Editing a nanobody against an HPt domain

The starting design is a 113-residue nanobody that sits across a mostly helical face of its target, an HPt domain-containing protein from Alphaproteobacteria. Every structure and binding effect described here is computed, and none is measured. Residues are numbered sequentially along each chain, without an antibody numbering scheme.

Target sequence: MADPMLAFMSEPLVDSKRIAALQGVMKPDALHRTIDAFRTAIDDRAAEIEAAMATGQHTDAVRLSHSIKGVSVNFGASRLGAISSRMEALLNDGDIDTAATLVEGLVEISEQTAAALKQVQDELGSG

Starting nanobody: QVQLQESGGGLVQPGGSLRLSCAASGTEYGLLLMGWYRQAPGKERELVASILGDLSTKYAESVEGRFTISRDNVKNTLYLQMNSLKPEDTAMYYCRDEPTDSWGQGTQVTVSS

In the binder's CDR1, Tyr29 rests on target Val25, Leu32 on Asn74 and Phe75, and Leu33 on Thr34 and Ala37. In CDR2, Leu52 and Leu55 cover a largely nonpolar patch around target Phe38 and Val71, while Asp54 hydrogen-bonds to target Ser67. In CDR3, Pro99 lies against target Met26, and Glu98 and Asp101 form salt bridges with target Arg33 and Lys27, respectively. All edits are to the binder, and each variant is built on and compared with the best design so far.

1. Would p.Leu52Ile + p.Leu55Gln + p.Ser56Thr be predicted to mature affinity? No, predicted affinity erodes sharply, and the variant has no reliable placement on the target. Both CDR2 leucines originally touch target Phe38 and Val71. Glutamine brings a polar amide to this greasy surface and isoleucine branches closer to the backbone, so either could spoil the fit, though the edits cannot be judged separately. The starting design stays.

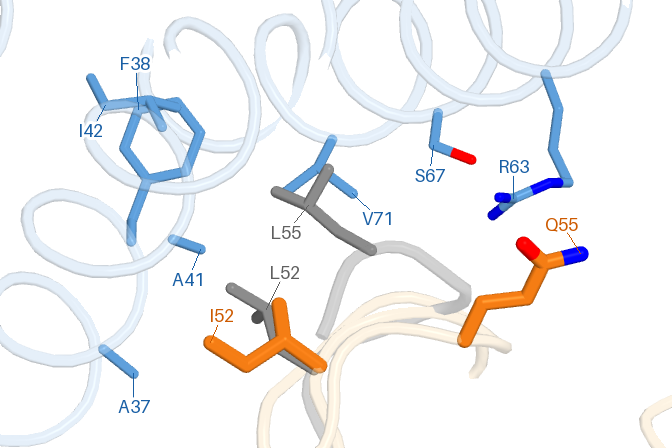
The p.Leu52Ile and p.Leu55Gln edits are laid onto the earlier pose near target Phe38 and Val71, with old side chains gray, new ones orange and target residues blue. Each close-up shows one of several predicted models, with close polar atoms joined by dashes; the text follows the consensus of the predictions, so the two can differ.

2. Is p.Ser56Ala likely to strengthen binding? Yes, the prediction is that it does. This CDR2 position only grazes target Ala41 and Arg45, both before and after the edit, so the contacts do not explain the gain. Shedding a hydroxyl with no partner on the target may help. Ala56 is carried forward.

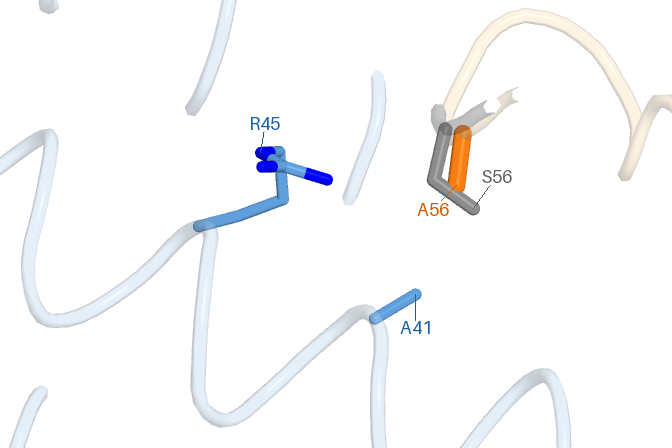
The p.Ser56Ala edit is shown beside target Ala41 and Arg45.

3. Does p.Leu33Ile + p.Leu55Trp + p.Pro99Ile make this a better binder? No, a far worse one in the model, which cannot settle on a complex. The edits disturb packing in every CDR at once. Tryptophan may be too bulky for the space Leu55 fills among target Phe38, Ala41, Ile68 and Val71, but the other edits could also contribute. All are dropped.

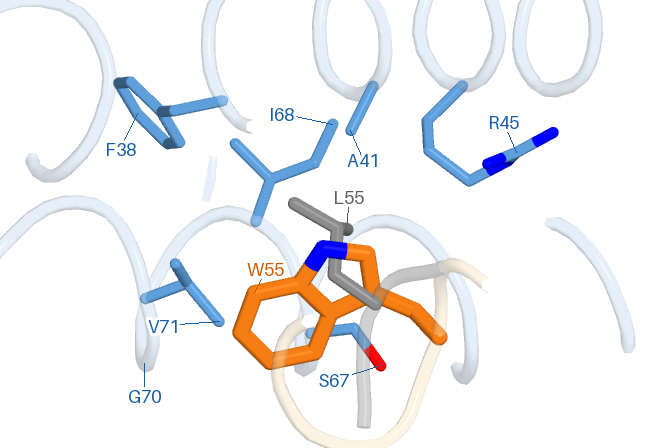
The p.Leu55Trp edit is laid onto the earlier pose among target Phe38, Ala41, Ile68 and Val71.

4. True or false: p.Asp54Gly weakens predicted binding. True, it becomes weaker. Asp54 in CDR2 rests against target Ser67 and hydrogen-bonds to it through both side chain and backbone. Glycine keeps only the backbone bond, which suggests that the carboxylate's pairing with the serine matters. Glycine may also loosen the loop. Asp54 stays.

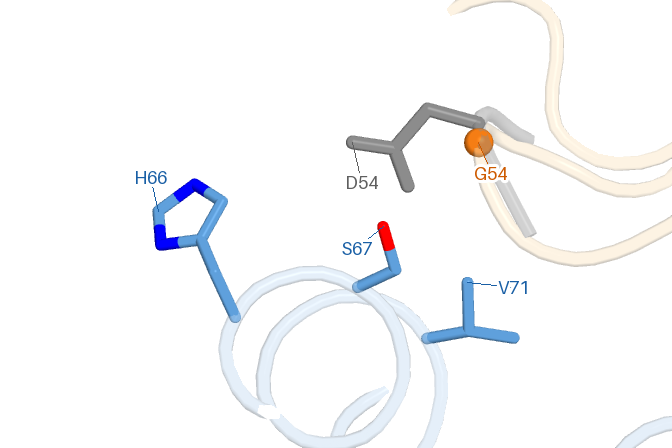
The p.Asp54Gly edit is shown with target His66, Ser67 and Val71.

5. Would p.Ala56Trp count as an affinity-maturing change? No, modelled affinity falls. Where alanine hardly reaches the target, tryptophan lies against target Ala37, Thr40 and Ala41, and binder Leu52 picks up target Phe75. The added contacts do not account for the loss, though the large ring might strain CDR2. More contact is not automatically better, and Ala56 is kept.

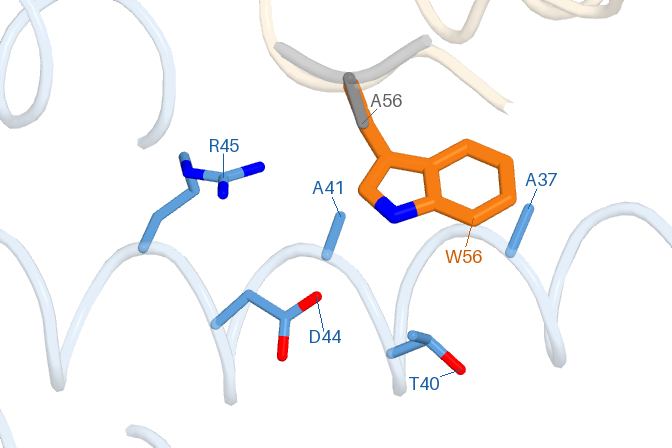
The p.Ala56Trp edit is shown against target Ala37, Thr40 and Ala41.

6. Is p.Gly53Arg likely to strengthen binding? Yes, stronger binding is predicted. Glycine scarcely meets target Val71, whereas arginine packs against it and hydrogen-bonds to target Asn74. A long carbon stem with a polar tip plausibly suits this border between nonpolar and polar surface. Elsewhere, binder Tyr29 gains a hydrogen bond to target Arg18, while binder Asp101 loses its salt bridge to Lys27. Arg53 joins the best design so far.

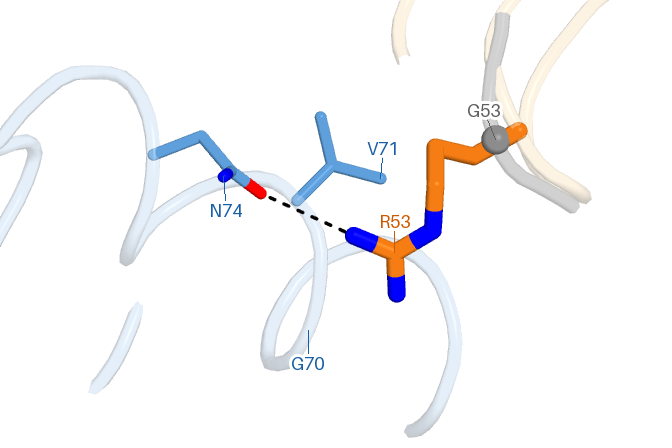
The p.Gly53Arg edit is shown with target Gly70, Val71 and Asn74.

7. Does p.Leu32Ala + p.Asp54Tyr + p.Pro99Gly make this a better binder? No, it is predicted to be much worse, with no trustworthy binding mode. Alanine shortens a side chain that covers target Thr34, Asn74 and Phe75, tyrosine replaces the carboxylate bonded to target Ser67, and glycine removes the ring resting on target Met26. Any of these losses could matter, and none of the edits is kept.

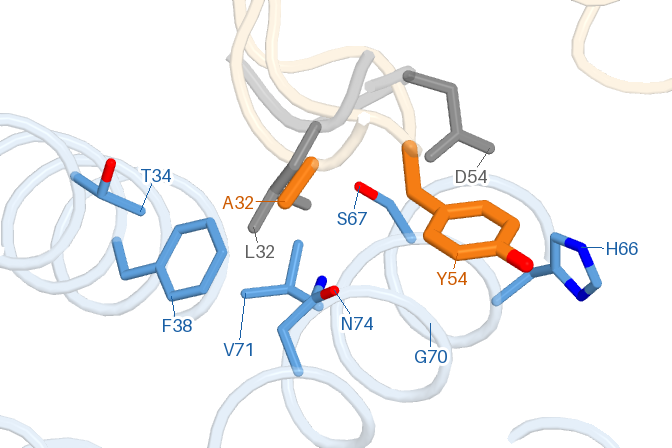
The p.Leu32Ala and p.Asp54Tyr edits are shown near target Thr34, Ser67 and Asn74.

8. True or false: p.Arg96Pro + p.Glu98Pro weakens predicted binding. True, and by a wide margin, leaving the docking uncertain. Binder Arg96 sits near the like charge of target Arg33, so replacing it might seem helpful. However, the salt bridge from binder Glu98 to that same arginine also goes, and prolines, which restrict the backbone and lack an amide hydrogen, may distort CDR3. The pair is discarded.

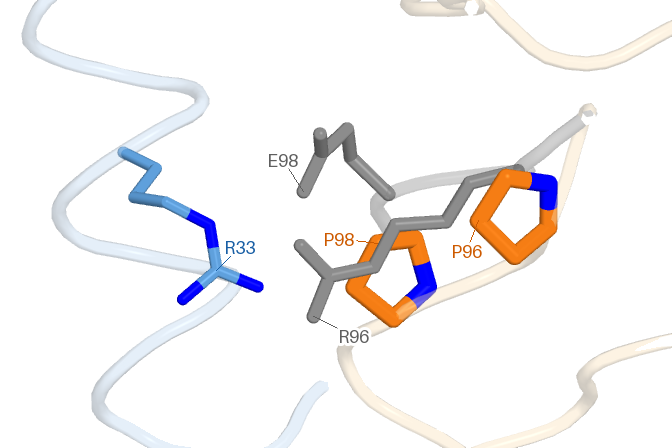
The p.Arg96Pro and p.Glu98Pro edits are laid onto the earlier pose beside target Arg33.

9. Would p.Leu52Asp + p.Leu55Tyr be expected to mature affinity? No, computed affinity drops steeply, and no convincing complex emerges. Aspartate puts a charge where leucine covers target Ala37, Phe38 and Val71, which offer it no side-chain partner. Tyrosine brings a ring and a hydroxyl to the neighboring nonpolar site. Burying polar groups is a plausible cost, though neither edit is isolated. Both leucines stay.

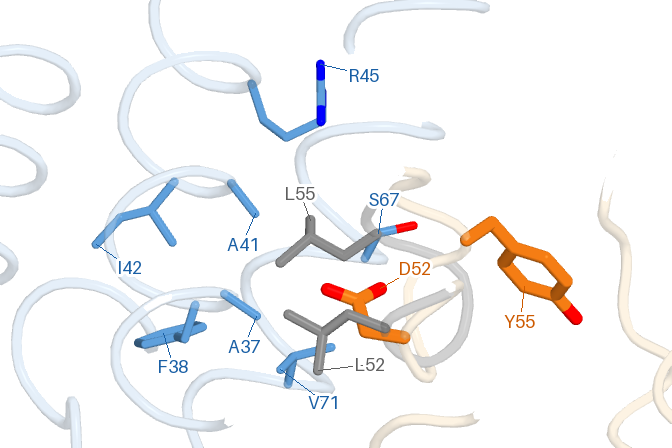
The p.Leu52Asp and p.Leu55Tyr edits are laid onto the earlier pose near target Ala37, Phe38, Ile42 and Val71.

10. Is p.Leu32Tyr + p.Leu33Tyr + p.Pro99Val likely to strengthen binding? No, the model suggests it weakens it. Binder Tyr33 and Val99 keep their predecessors' contacts. Binder Tyr32 hydrogen-bonds to target Asn74 but gives up leucine's packing with Thr34 and Phe75, while nearby Tyr29 loses target Arg18 and Leu22. Reduced CDR1 packing may outweigh the new bond and small gains elsewhere. The best design so far is unchanged.

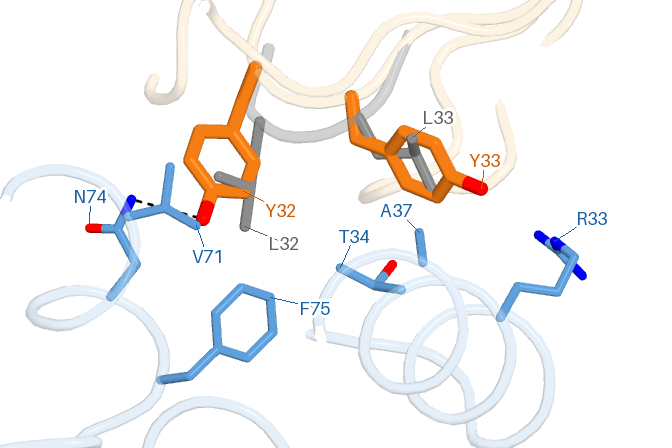
The p.Leu32Tyr and p.Leu33Tyr edits are shown with target Thr34, Ala37, Asn74 and Phe75.

11. Does p.Leu33Asn make this a better binder? No, a worse one by prediction. Asparagine in CDR1 adds a hydrogen bond to target Thr34 but loses leucine's contact with target Ala37. Binder Asp101 also regains its salt bridge to target Lys27. Covering this stretch of helix seems to be worth more than these polar gains, and Leu33 stays.

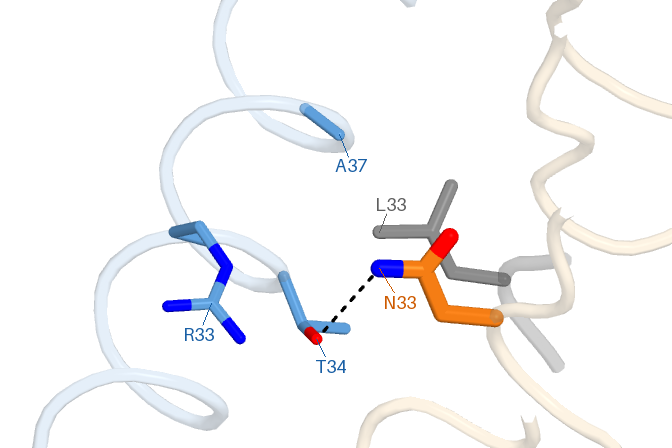
The p.Leu33Asn edit is shown beside target Arg33, Thr34 and Ala37.

12. True or false: p.Leu33Tyr + p.Leu55Phe + p.Pro99Val weakens predicted binding. False, it becomes stronger. Binder Phe55 trades contact with target Ser67 for Ile42 and keeps the backbone hydrogen bond to Arg45, so its ring appears to suit the nonpolar pocket. Binder Tyr33 extends to target Arg33, and Val99 stays on target Met26, although Tyr29 loses target Arg18. Variant 10 shares the edits at 33 and 99, which points to a benefit from Phe55, a cost from Tyr32, or both. All three edits are carried forward.

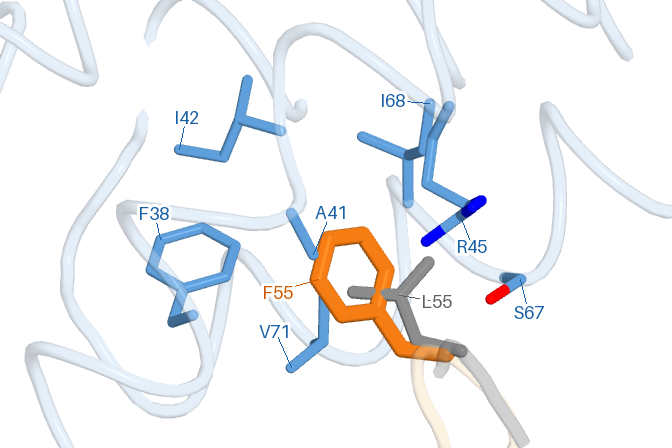
The p.Leu55Phe edit is shown among target Phe38, Ala41, Ile42, Arg45, Ile68 and Val71.

13. Would p.Tyr29Phe be considered an affinity-maturing change? No, predicted affinity stays about flat. Either ring at this CDR1 position lies against target Leu22 and Val25. The hydroxyl has no bond to the target in the best design so far, so removing it apparently costs little. Tyr29 is retained.

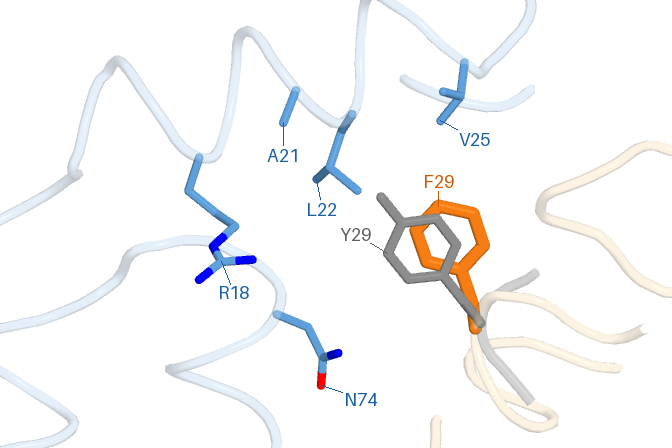
The p.Tyr29Phe edit is shown near target Leu22 and Val25.

14. Is p.Asp101Ser likely to strengthen binding? No, it is computed to be roughly neutral. The CDR3 aspartate now only brushes target Lys27 and Arg33, and serine is similarly loose beside Ala30 and Arg33. A charge at this exposed edge seems to add little. Asp101 remains.

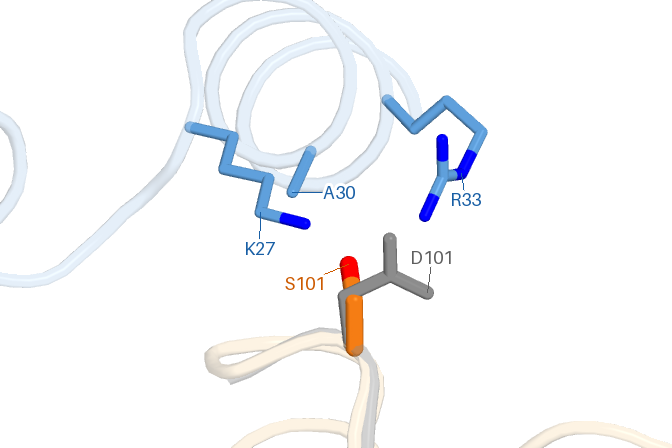
The p.Asp101Ser edit is shown with target Lys27, Ala30 and Arg33.

15. Does p.Tyr33Val make this a better binder? No, the model makes it a worse one. Tyrosine spans target Arg33, Thr34 and Ala37, whereas valine reaches only Thr34. Binder Tyr29 and Asp54 also lose some packing, despite new polar contacts from Arg53 and Asp101. Like asparagine, valine lets go of target Ala37, suggesting that this position needs nonpolar reach. Tyr33 stays.

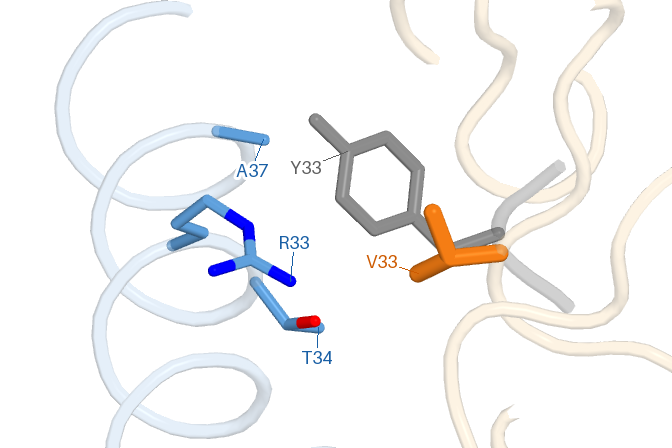
The p.Tyr33Val edit is shown beside target Arg33, Thr34 and Ala37.

16. True or false: p.Tyr29His weakens predicted binding. False, it barely shifts. The smaller, more polar ring leaves target Leu22 and only skims Val25. Meanwhile binder Arg53 bonds to the backbone of target Gly70, and binder Asp101 pairs with Lys27. These gains may compensate, or position 29 may simply be tolerant, as phenylalanine also suggests. Tyr29 is kept.

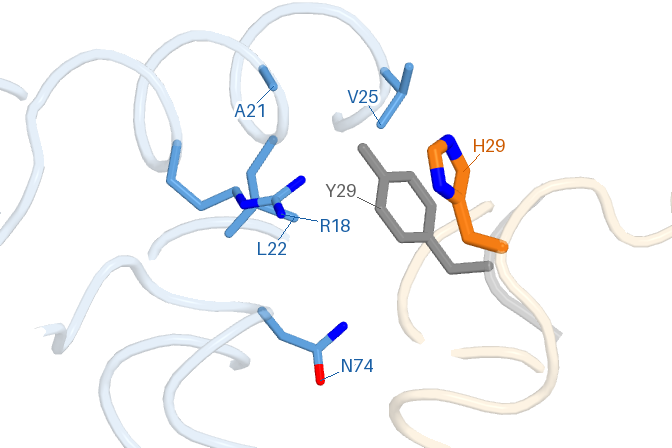
The p.Tyr29His edit is shown near target Leu22 and Val25.

17. Would p.Glu28Ile + p.Thr100Ser be expected to mature affinity? Yes, modelled affinity improves. In CDR1, glutamate hardly touches target Val25, while isoleucine packs against it, a natural match of nonpolar side chains. In CDR3, serine just reaches target Lys27, where threonine has no lasting contact. Ile28 offers the clearer explanation, but the edits are only tested together. Both are carried forward.

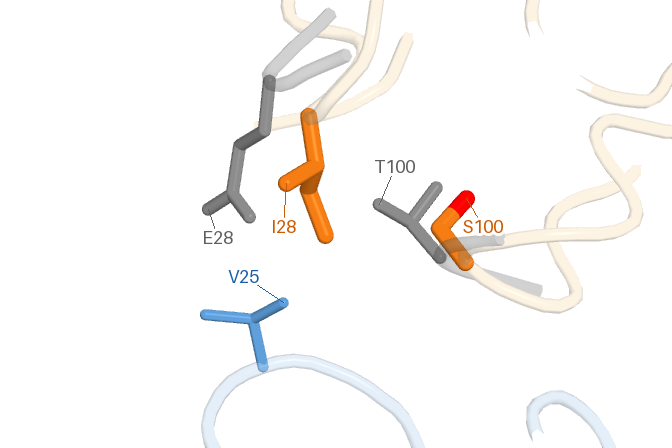
The p.Glu28Ile and p.Thr100Ser edits are shown with target Val25.

18. Is p.Leu52Pro likely to strengthen binding? No, it is predicted to weaken it greatly, and the binder finds no dependable position. Binder Leu52 covers target Ala37, Phe38, Val71 and Phe75. Proline has less reach and may also bend the start of CDR2. This single edit shows how sensitive the position is, though it cannot separate lost packing from altered loop shape. Leu52 stays.

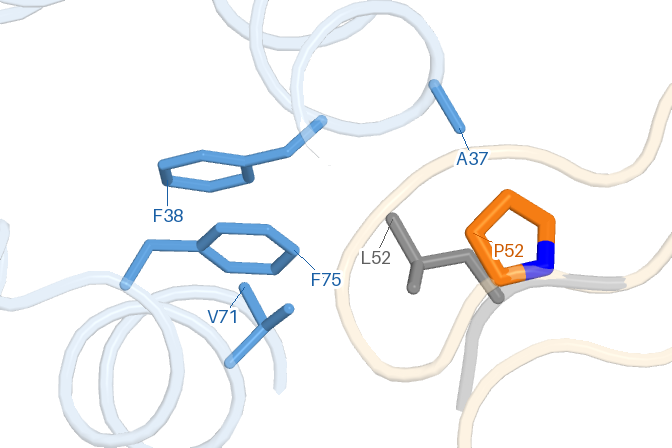
The p.Leu52Pro edit is laid onto the earlier pose by target Ala37, Phe38, Val71 and Phe75.

19. Does p.Leu52Ser + p.Phe55Val + p.Ser100Thr make this a better binder? No, a far worse one in the prediction, without a credible bound arrangement. Serine and valine shrink the CDR2 side chains that cover target Phe38 and Val71, probably leaving that patch poorly filled. The return to Thr100 at the rim seems a less likely cause, though it is not isolated. The variant is dropped.

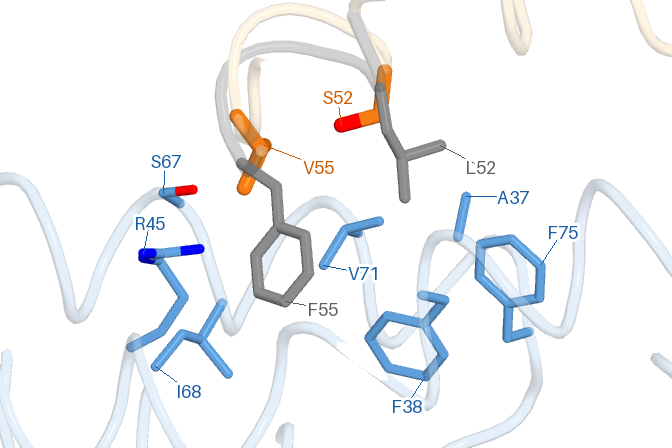
The p.Leu52Ser and p.Phe55Val edits are laid onto the earlier pose near target Phe38, Ile68, Val71 and Phe75.

The best design overall is variant 17, which carries p.Glu28Ile + p.Leu33Tyr + p.Gly53Arg + p.Leu55Phe + p.Ser56Ala + p.Pro99Val + p.Thr100Ser. It is predicted to bind far better than the start, with a confidently modelled interface.

Final nanobody: QVQLQESGGGLVQPGGSLRLSCAASGTIYGLLYMGWYRQAPGKERELVASILRDFATKYAESVEGRFTISRDNVKNTLYLQMNSLKPEDTAMYYCRDEVSDSWGQGTQVTVSS

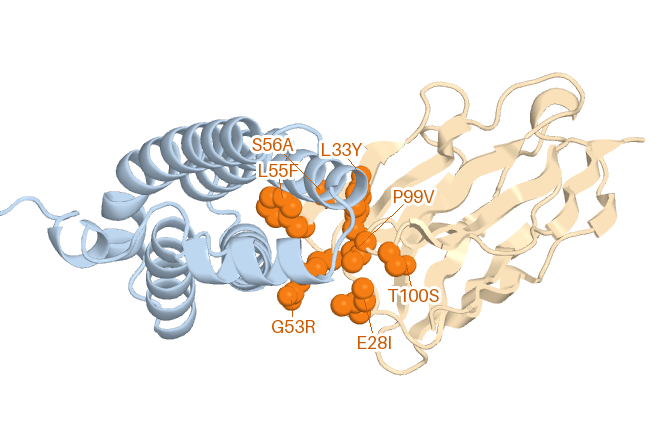
The whole final complex is shown with the target pale blue, the binder pale orange and the side chains that differ from the start as orange spheres.

The predictions favor a binder whose CDR2 fills the nonpolar patch around target Phe38, Ile42, Ile68 and Val71, with leucine at 52 and phenylalanine at 55, where leucine also serves. Beside these, they favor Arg53 reaching across target Val71 to Asn74, Asp54 bonding to target Ser67, and a small alanine at 56.

In CDR1, they favor leucine or tyrosine at 33 to reach target Ala37. The best design also keeps Leu32 by target Asn74 and sets Ile28 on target Val25, while position 29 accepts each ring tried. In CDR3, it pairs Glu98 with target Arg33 and Val99 with target Met26, though neither is tested alone, and the charge at 101 appears optional.

The predictions argue against proline at 52, glycine at 54, tryptophan at 56, and valine or asparagine at 33. Less directly, because the evidence comes from combined edits, they discourage polar or undersized side chains at 52 and 55 and prolines at 96 and 98. On this target, an extra hydrogen bond or salt bridge does not reliably make up for lost nonpolar packing.